User: The target is a bacterial protein resembling a translation elongation factor, possibly just one domain of it, and the binder is an antibody Fv.

Target sequence: MAEELIGKVVHYFNKIGVVVVKVEKGSLAVGDKIKFRHGEHEFEQAVESLQIEKEAVDSIKKGKEAGLKVNEAVKEGWEVYKIA

Starting design: VH: EVQLQQSGPELVQPGASVKISCKTSGYTITNYAMHWVKQSHGKSLEWIGGIYDGYGEISYKQSFKDKATLTVDKSSSTAYMELNSLTSEDSAVYYCATYRFDYWGQGTLVTVSA VL: DILLTQSPAILSVSPGERVSFSCRASQSHALVVHWFQQRINGSPRLLIEYTSTRASGIPSRFSGSGSGTDFTLTINSVESEDIADYYCQQFYNDVYTFGSGTKLEIK

Predicted starting complex, target first:
């Protein structure tokens, strides 16, 4: 399966398990399968929702950021990949 | 251009409260996310807390949890920090800063008189 | 909470010299560091974010590196306008922490 690096984690709200992902290449949409990675640590999940300022959105493009729930804790600087 | 304009200097009595404003202009999503930072004379920067209104979150450094209260008024694009029960140790310059710390206010000097 | 210790407290260099600022974290919980400049009577200014990414408008003479608990800000060739205090910052577990600061002086 090809992995495309699309961006990075720019913030993580630990109390609510929400990550903020900034897209640096391509796009991120509800329904995508993504991978969070730092070194040997990684996990995959579906994008079930995206939000900007409490508003649900269907997708974001390069240069934009949005919040999404994550299944595992992450840190600022983790890489985000889109999986085919 | 993003600009953060803070309210003017405050000279206050011990035990009083003060409310500092930070009016923003020139941006959209970051209008609801604001950090506050303390700098005592000759000392380092100290993060007080952040209000991430667009995510429904407010976080405080533990030492400021009972000292500071952060709010935002969307209609006026203004963030506020209220400091209560002031002592001489609260005398400092206080800054507001945007979500990514890429824009800062000019600072507000608070002096708590003996 | 993470404690960020910057050393030395004062760096004194000649114009044109290369200078490096050290930031050491007490724990390796955060992965990246952010760097700020504060000139006398000025507000802090973001220089480097996520360890090595220059903020908008920051001259290329500024660079950052590091990992784990050891991070470095470097000015390739110091200019007189670089006289300032420099602070590192990390974010972990919903809390931001600033370093102790390093003052840059020009001889």
């Amino acid at each position: 399966m090809a992995e495309e690096l699309i961006g990075k984690v720019v913030h993580y709200f630990n109390k609510i398990g929400v990550v903020v992902v900034k897209v640096e290449k391509g796009s991120l949409a509800v329904g995508d399968k993504i991978k969070f990675r730092h070194g040997e640590h990684e996990f995959e999940q579906a994008v079930e929702s995206l939000q900007i300022e409490k508003e649900a959105v269907d997708s974001i493009k390069k240069g934009k950021e949005a919040g999404l729930k994550v299944n595992e804790a992450v840190k600022e600087g983790w890489e985000v990949y889109k999986i085919a | 251009e993003v600009q953060l304009q803070q309210s003017g200097p405050e000279l206050v009595q011990p035990g009083a409260s003060v409310k500092i404003s930070c009016k923003t202009s020139g941006y959209t999503i970051t209008n609801y996310a604001m950090h506050w930072v303390k700098q005592s004379h000759g000392k380092s920067l100290e993060w007080i807390g952040g209000i991430y209104d667009g995510y429904g979150e407010i976080s405080y450094k533990q030492s400021f949890k009972d000292k500071a209260t952060l709010t935002v008024d969307k209609s006026s694009s203004t963030a506020y920090m209220e400091l209560n029960s002031l002592t001489s140790e609260d005398s400092a310059v206080y800054y507001c800063a945007t979500y990514r710390f890429d824009y800062w206010g000019q600072g507000t000097l608070v002096t708590v008189s003996a | 909470d993470i404690l960020l210790t910057q050393s030395p407290a004062i760096l004194s260099v000649s114009p044109g010299e290369r200078v490096s600022f050290s930031c050491r974290a007490s724990q390796s919980h955060a992965l990246v560091v952010h760097w700020f400049q504060q000139r006398i009577n000025g507000s802090p200014r973001l220089l480097i974010e996520y360890t090595s990414t220059r903020a908008s408008g920051i001259p290329s003479r500024f660079s950052g590196s590091g990992s784990g608990t050891d991070f470095t800000l470097t000015i390739n060739s110091v200019e007189s306008e670089d006289i300032a205090d420099y602070y590192c910052q990390q974010f972990y577990n919903d809390v931001y922490t600033f370093g102790s600061g390093t003052k840059l002086e020009i001889k």

What is the site like?

Reply: It spans the target's strand from Lys8 to Phe13, a helical turn from Asn14 to Ile16, neighboring strands, and loops carrying Glu53, Lys54, Lys75 and Glu76. Binder residues are marked HC or LC for heavy or light chain, numbered sequentially along each. All structures and outcomes here are computed, and none is confirmed by experiment.

User: The first trial pairs HC Thr30→Ser with LC Leu31→Tyr. Is the binder predicted to become less sticky?

Reply: Yes, less sticky in the model. HC Ser30 hydrogen-bonds to the target's Glu53, and LC Tyr31, in CDR-L1, adds the target's Trp78 to leucine's contacts with His38 and Lys75. However, hydrogen bonds from HC Ile58 and LC Tyr50 to the target disappear, perhaps outweighing those gains. The start remains the working design.

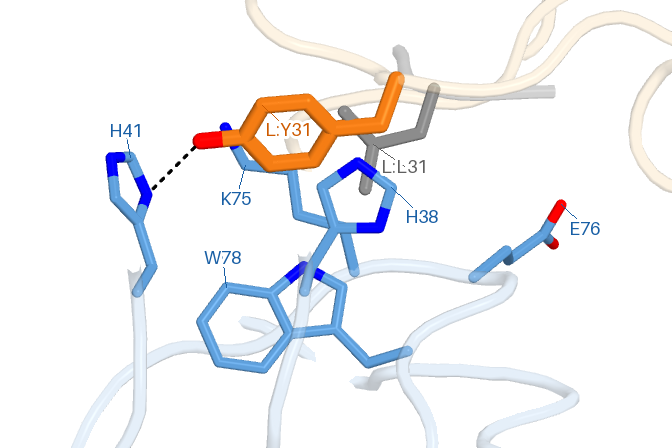
LC Leu31→Tyr near the target's His38, Lys75 and Trp78, with the old side chain gray, the new one orange and target residues blue. Throughout, dashed lines are the polar contacts of just the one model drawn; the text goes by what most predictions agree on, which may be fewer bonds.

User: Is a variant with HC Tyr55→His and LC Tyr96→Phe expected to bind worse?

Reply: Yes, far worse. In the working design, HC Tyr55 in CDR-H2 lies against the target's Phe13 and Val20, while LC Tyr96 in CDR-L3 hydrogen-bonds to its His11. Histidine is smaller and more polar, and phenylalanine lacks the hydroxyl, but the variant cannot be placed reliably, so its contacts offer no explanation. Both changes are dropped.

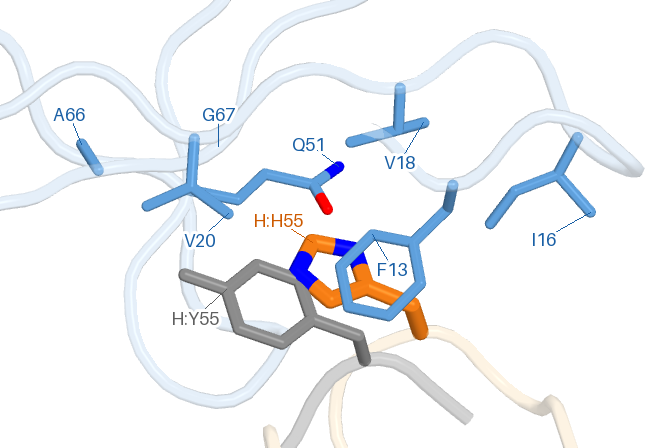
HC Tyr55→His near the target's Phe13, Val18 and Val20.

User: What do LC Leu31→Glu and LC Phe91→Lys do to predicted affinity?

Reply: They lower it. LC Glu31 forms a salt bridge with the target's Lys75 and hydrogen-bonds to His38 and Trp78. LC Lys91, in CDR-L3, keeps phenylalanine's contacts with the target's His11 and Glu76 and adds polar bonds, including a salt bridge to Glu76. Stripping water from these new charges may cost more than pairing them returns. Neither is kept.

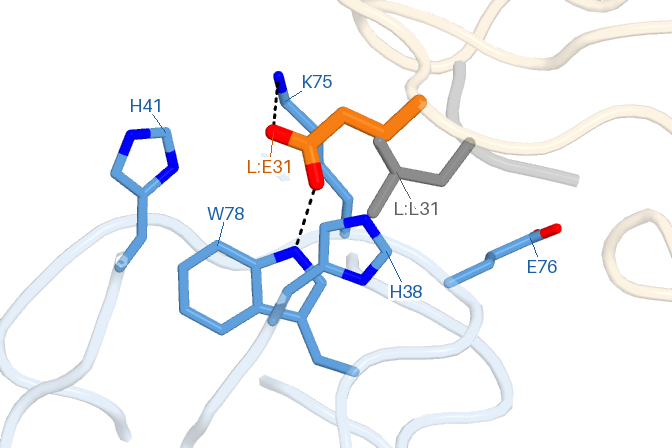
LC Leu31→Glu near the target's His38, Lys75 and Trp78.

User: True or false: HC Glu57→Phe would boost predicted affinity.

Reply: True, it goes up. This CDR-H2 glutamate touches the target's Phe13 and Ile16 and forms a salt bridge with Lys15. Phenylalanine gives up the bridge and rests against all three, and the design improves despite losing hydrogen bonds from HC Ile58 and LC Tyr96. The patch seems to prefer nonpolar cover to charge pairing. HC Phe57 enters the working design.

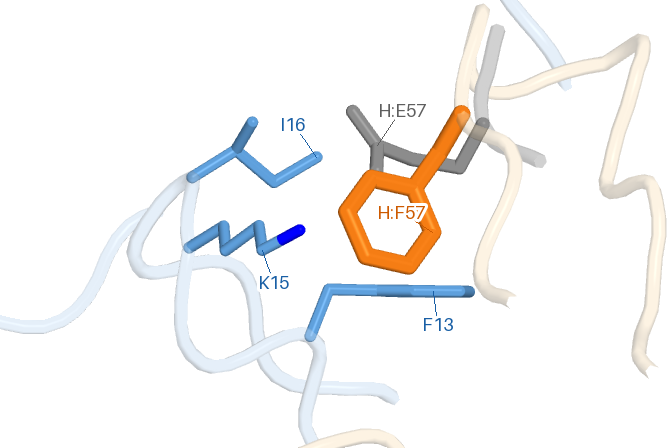
HC Glu57→Phe beside the target's Phe13, Lys15 and Ile16.

User: Explain briefly how HC Phe57→Leu changes modelled binding.

Reply: It leaves it about as is. Leucine still covers the target's Phe13 and Lys15, though it no longer reaches Ile16. That suggests a nonpolar side chain is enough here, with or without a ring. The working design retains phenylalanine.

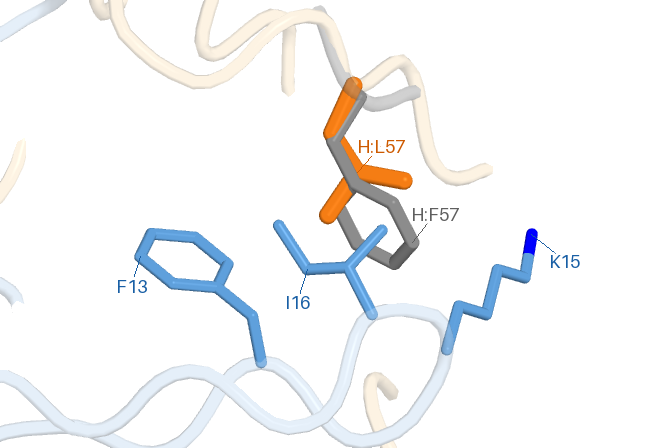
HC Phe57→Leu beside the target's Phe13, Lys15 and Ile16.

User: What's the binding verdict on HC Tyr55→Phe with HC Phe57→Tyr?

Reply: Unfavorable: weaker predicted binding. HC Phe55 stays on the target's Phe13 and Val20, trading Val18 for Gly67, while HC Tyr57 loses Ile16. Leucine loses Ile16 too without harm, so the cost more likely comes from removing one hydroxyl or adding the other. The pair is set aside.

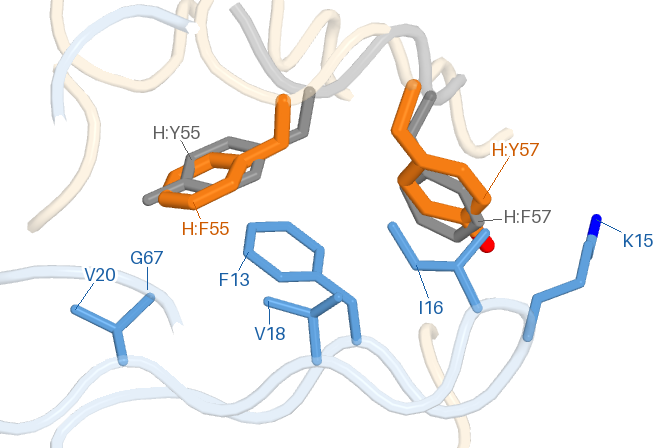
HC Tyr55→Phe and HC Phe57→Tyr around the target's Phe13, Ile16 and Val20.

User: With HC Tyr55→Ile and LC Leu31→Phe, does the modelled binder become less sticky?

Reply: Yes, much less. HC Ile55 holds only the target's Phe13, whereas tyrosine also spans Val18 and Val20. LC Phe31 keeps the target's His38 and Lys75 and adds Gly67's counterpart on the other side of the site, Gly77. Reduced coverage of the valines is a plausible cause, though the two changes cannot be separated. Both are discarded.

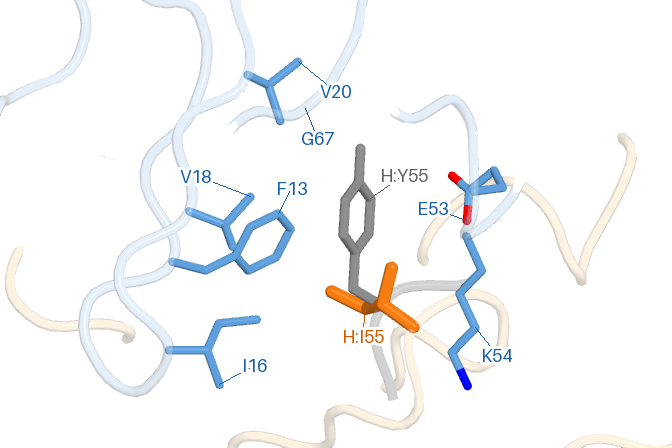
HC Tyr55→Ile near the target's Phe13, Val18 and Val20.

User: Is the HC Asp53→Met variant predicted to bind worse?

Reply: No, about equally. Either side chain at this CDR-H2 position only grazes the target's Lys54, so there is probably little to gain or lose. Aspartate stays.

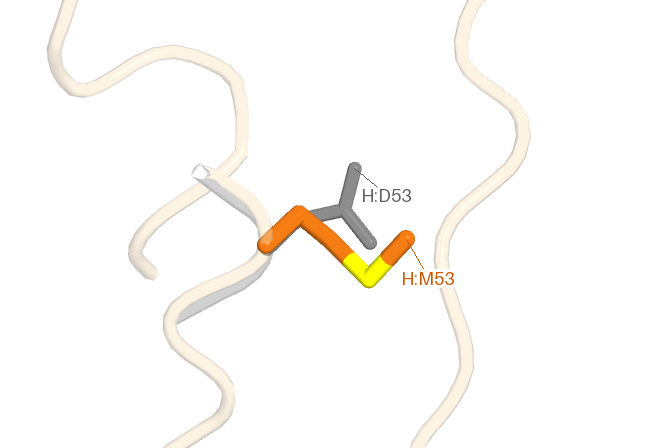
HC Asp53→Met, with no target residue near enough to be drawn.

User: What do HC Ala33→Asn and LC Phe91→Leu do to computed affinity?

Reply: They raise it. HC Asn33, in CDR-H1, hydrogen-bonds to the target's Glu53, where alanine makes no lasting contact. LC Leu91 sits against the target's His11 and Glu76, as phenylalanine does. Elsewhere, LC Tyr96 regains its bond to His11 and HC Asp53 pairs with the target's Lys54, although HC Lys74 also approaches that like charge. Either change could be responsible, and both join the working design.

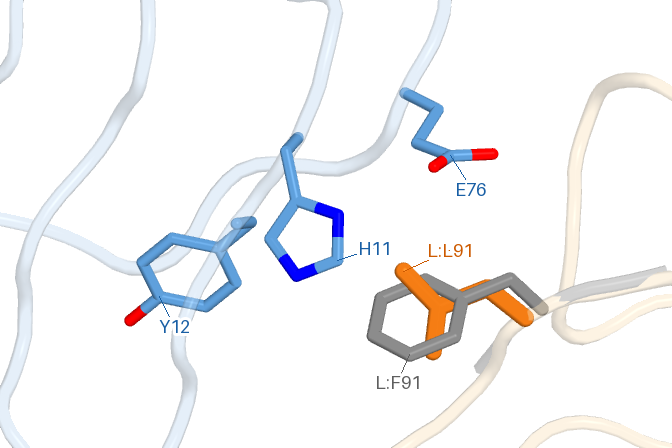
LC Phe91→Leu beside the target's His11, Tyr12 and Glu76.

User: True or false: HC Arg100→Asn with LC Leu31→Ala would boost predicted affinity.

Reply: False; it falls sharply. HC Arg100, in CDR-H3, leans on the target's Val10 and forms a salt bridge with Glu65, despite the nearby positive Lys22. The short, neutral asparagine loses both contacts. LC Ala31 keeps the target's His38 but lets go of Lys75. Losing the arginine looks like the larger injury, and neither change is kept.

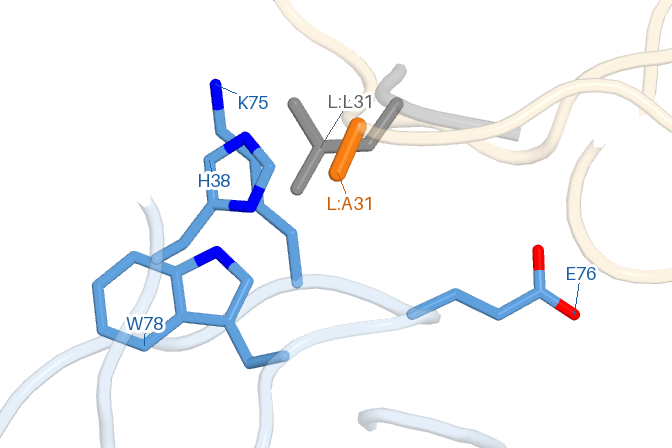
LC Leu31→Ala near the target's His38, Lys75 and Trp78.

User: How does LC Leu31→Ala with LC Val32→Ala change modelled binding?

Reply: It boosts it. LC Ala31 touches only the target's Lys75, and LC Ala32 replaces valine's packing on Glu76 with a hydrogen bond between the two backbones. Neighboring LC Ala30 now meets the target's His38 and bonds to Trp78 through its backbone, while LC His29's bond to Lys75 and HC Asp53's salt bridge lapse. Smaller side chains apparently let CDR-L1 settle closer. The working design takes both.

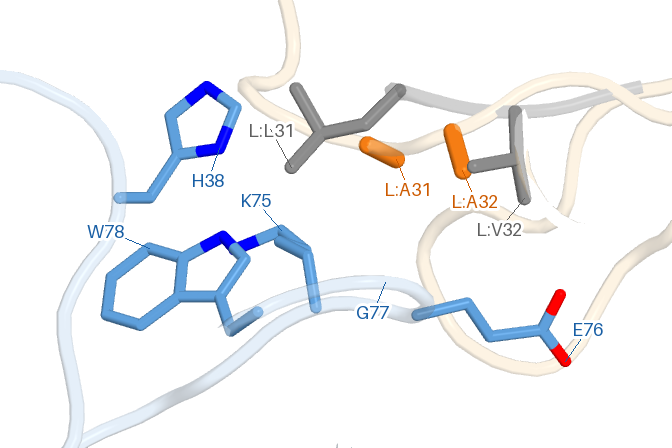
LC Leu31→Ala and LC Val32→Ala beside the target's His38, Lys75, Glu76 and Trp78.

User: What's the verdict on HC Gly54→Ser with HC Arg100→Met?

Reply: Unfavorable: much weaker predicted binding. HC Ser54 makes firmer contact than glycine with the target's Glu53 and Lys54. HC Met100 preserves the contact with Val10 but cannot form the salt bridge to Glu65, and LC Ala30 slips off His38 and Trp78. Both arginine replacements accompany large losses, which points to that bridge, though neither is tested alone. The working design stands.

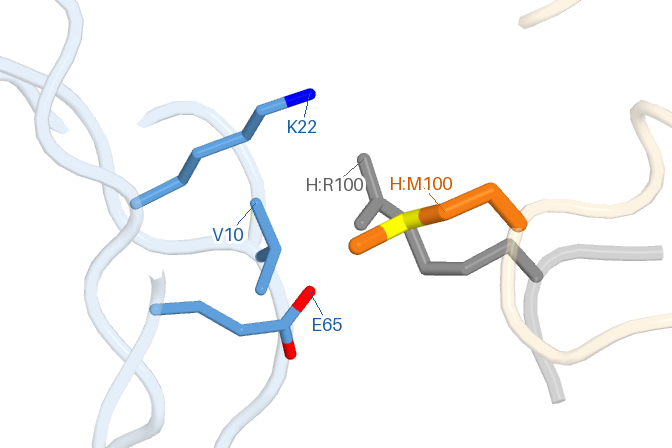
HC Arg100→Met near the target's Val10, Lys22 and Glu65.

User: With LC Thr53→Ala and LC Tyr96→Asp, is the binder predicted to become less sticky?

Reply: No, about equally sticky. LC Thr53, in CDR-L2, only brushes the target's Lys8, but LC Tyr96 both touches and hydrogen-bonds to His11 and Glu76. Neither replacement holds a contact, so the contacts do not explain the tie. It hints that HC Tyr55→His is the greater problem in the second trial. Neither change is adopted.

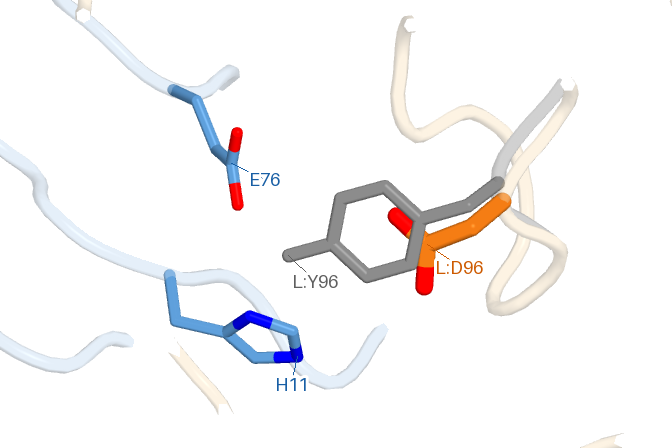
LC Tyr96→Asp near the target's His11 and Glu76.

User: Is a variant with LC Ala31→Thr and LC Tyr50→Gln expected to bind worse?

Reply: Yes, far worse. LC Tyr50, in CDR-L2, stretches across the target's Lys8, Val10 and Glu76 and hydrogen-bonds to the Val10 backbone. Glutamine offers only a bond to the Gly77 backbone. LC Thr31 keeps Lys75 and adds a bond to the Glu76 backbone, but LC Ala30 stops packing against Trp78. The missing ring is the likelier cause, and both changes are left out.

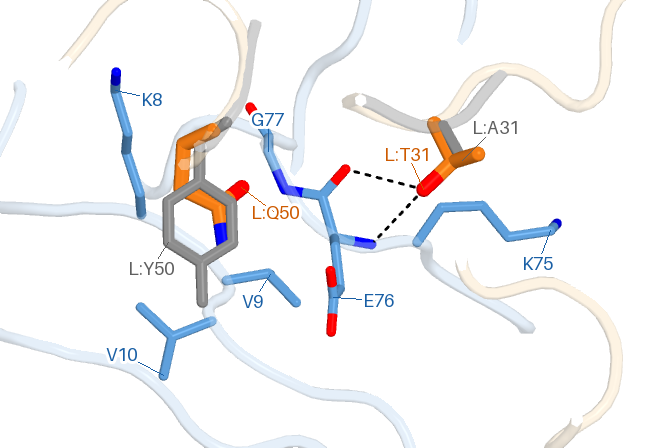
LC Tyr50→Gln and LC Ala31→Thr near the target's Lys8, Val10, Lys75 and Glu76.

User: What does LC Ala32→Val do to predicted affinity?

Reply: It lowers it. Valine presses against the target's Glu76 in place of the backbone hydrogen bond, while LC Ala30 loses His38 and LC Leu91 loses His11. This lone reversal shows that LC Ala32 matters in the model, probably because a branched side chain holds the loop away. Alanine stays.

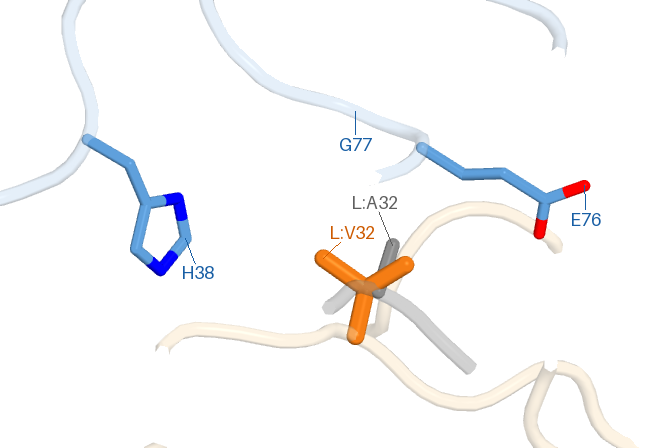
LC Ala32→Val near the target's His38, Glu76 and Gly77.

User: Which design is best overall?

Reply: The one carrying HC Ala33→Asn, HC Glu57→Phe, LC Leu31→Ala, LC Val32→Ala and LC Phe91→Leu. It is predicted to bind far better than the start, with a confidently modelled interface, although HC Asn33's bond to the target's Glu53 does not persist in it.

Its sequence: VH: EVQLQQSGPELVQPGASVKISCKTSGYTITNYNMHWVKQSHGKSLEWIGGIYDGYGFISYKQSFKDKATLTVDKSSSTAYMELNSLTSEDSAVYYCATYRFDYWGQGTLVTVSA VL: DILLTQSPAILSVSPGERVSFSCRASQSHAAAVHWFQQRINGSPRLLIEYTSTRASGIPSRFSGSGSGTDFTLTINSVESEDIADYYCQQLYNDVYTFGSGTKLEIK

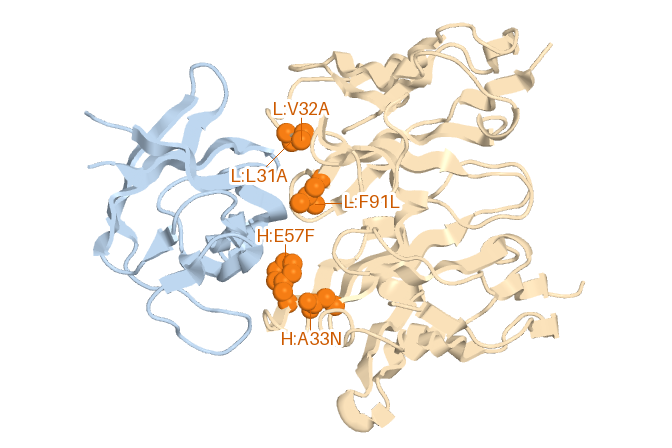
The whole final complex, with the target pale blue, the binder pale orange and side chains that differ from the start as orange spheres.

User: So what does this target want from a binder?

Reply: The predictions favor nonpolar cover around the target's Phe13, with tyrosine at HC 55 and phenylalanine or leucine at HC 57. They favor arginine at HC 100, reaching Glu65, and tyrosine at LC 50, lying across Val10. Near the target's Lys75 to Trp78, they prefer small side chains at LC 31 and especially LC 32, allowing backbone contact. Leucine suits LC 91, while HC 53 and LC 96 appear tolerant.

They disfavor glutamate at HC 57 and valine at LC 32. Designs that replace HC Tyr55, HC Arg100 or LC Tyr50, add bulk at LC 31, or put charges at LC 31 and 91 also fare worse, though that evidence comes only from paired changes. Extra hydrogen bonds and salt bridges do not by themselves guarantee better predicted binding here.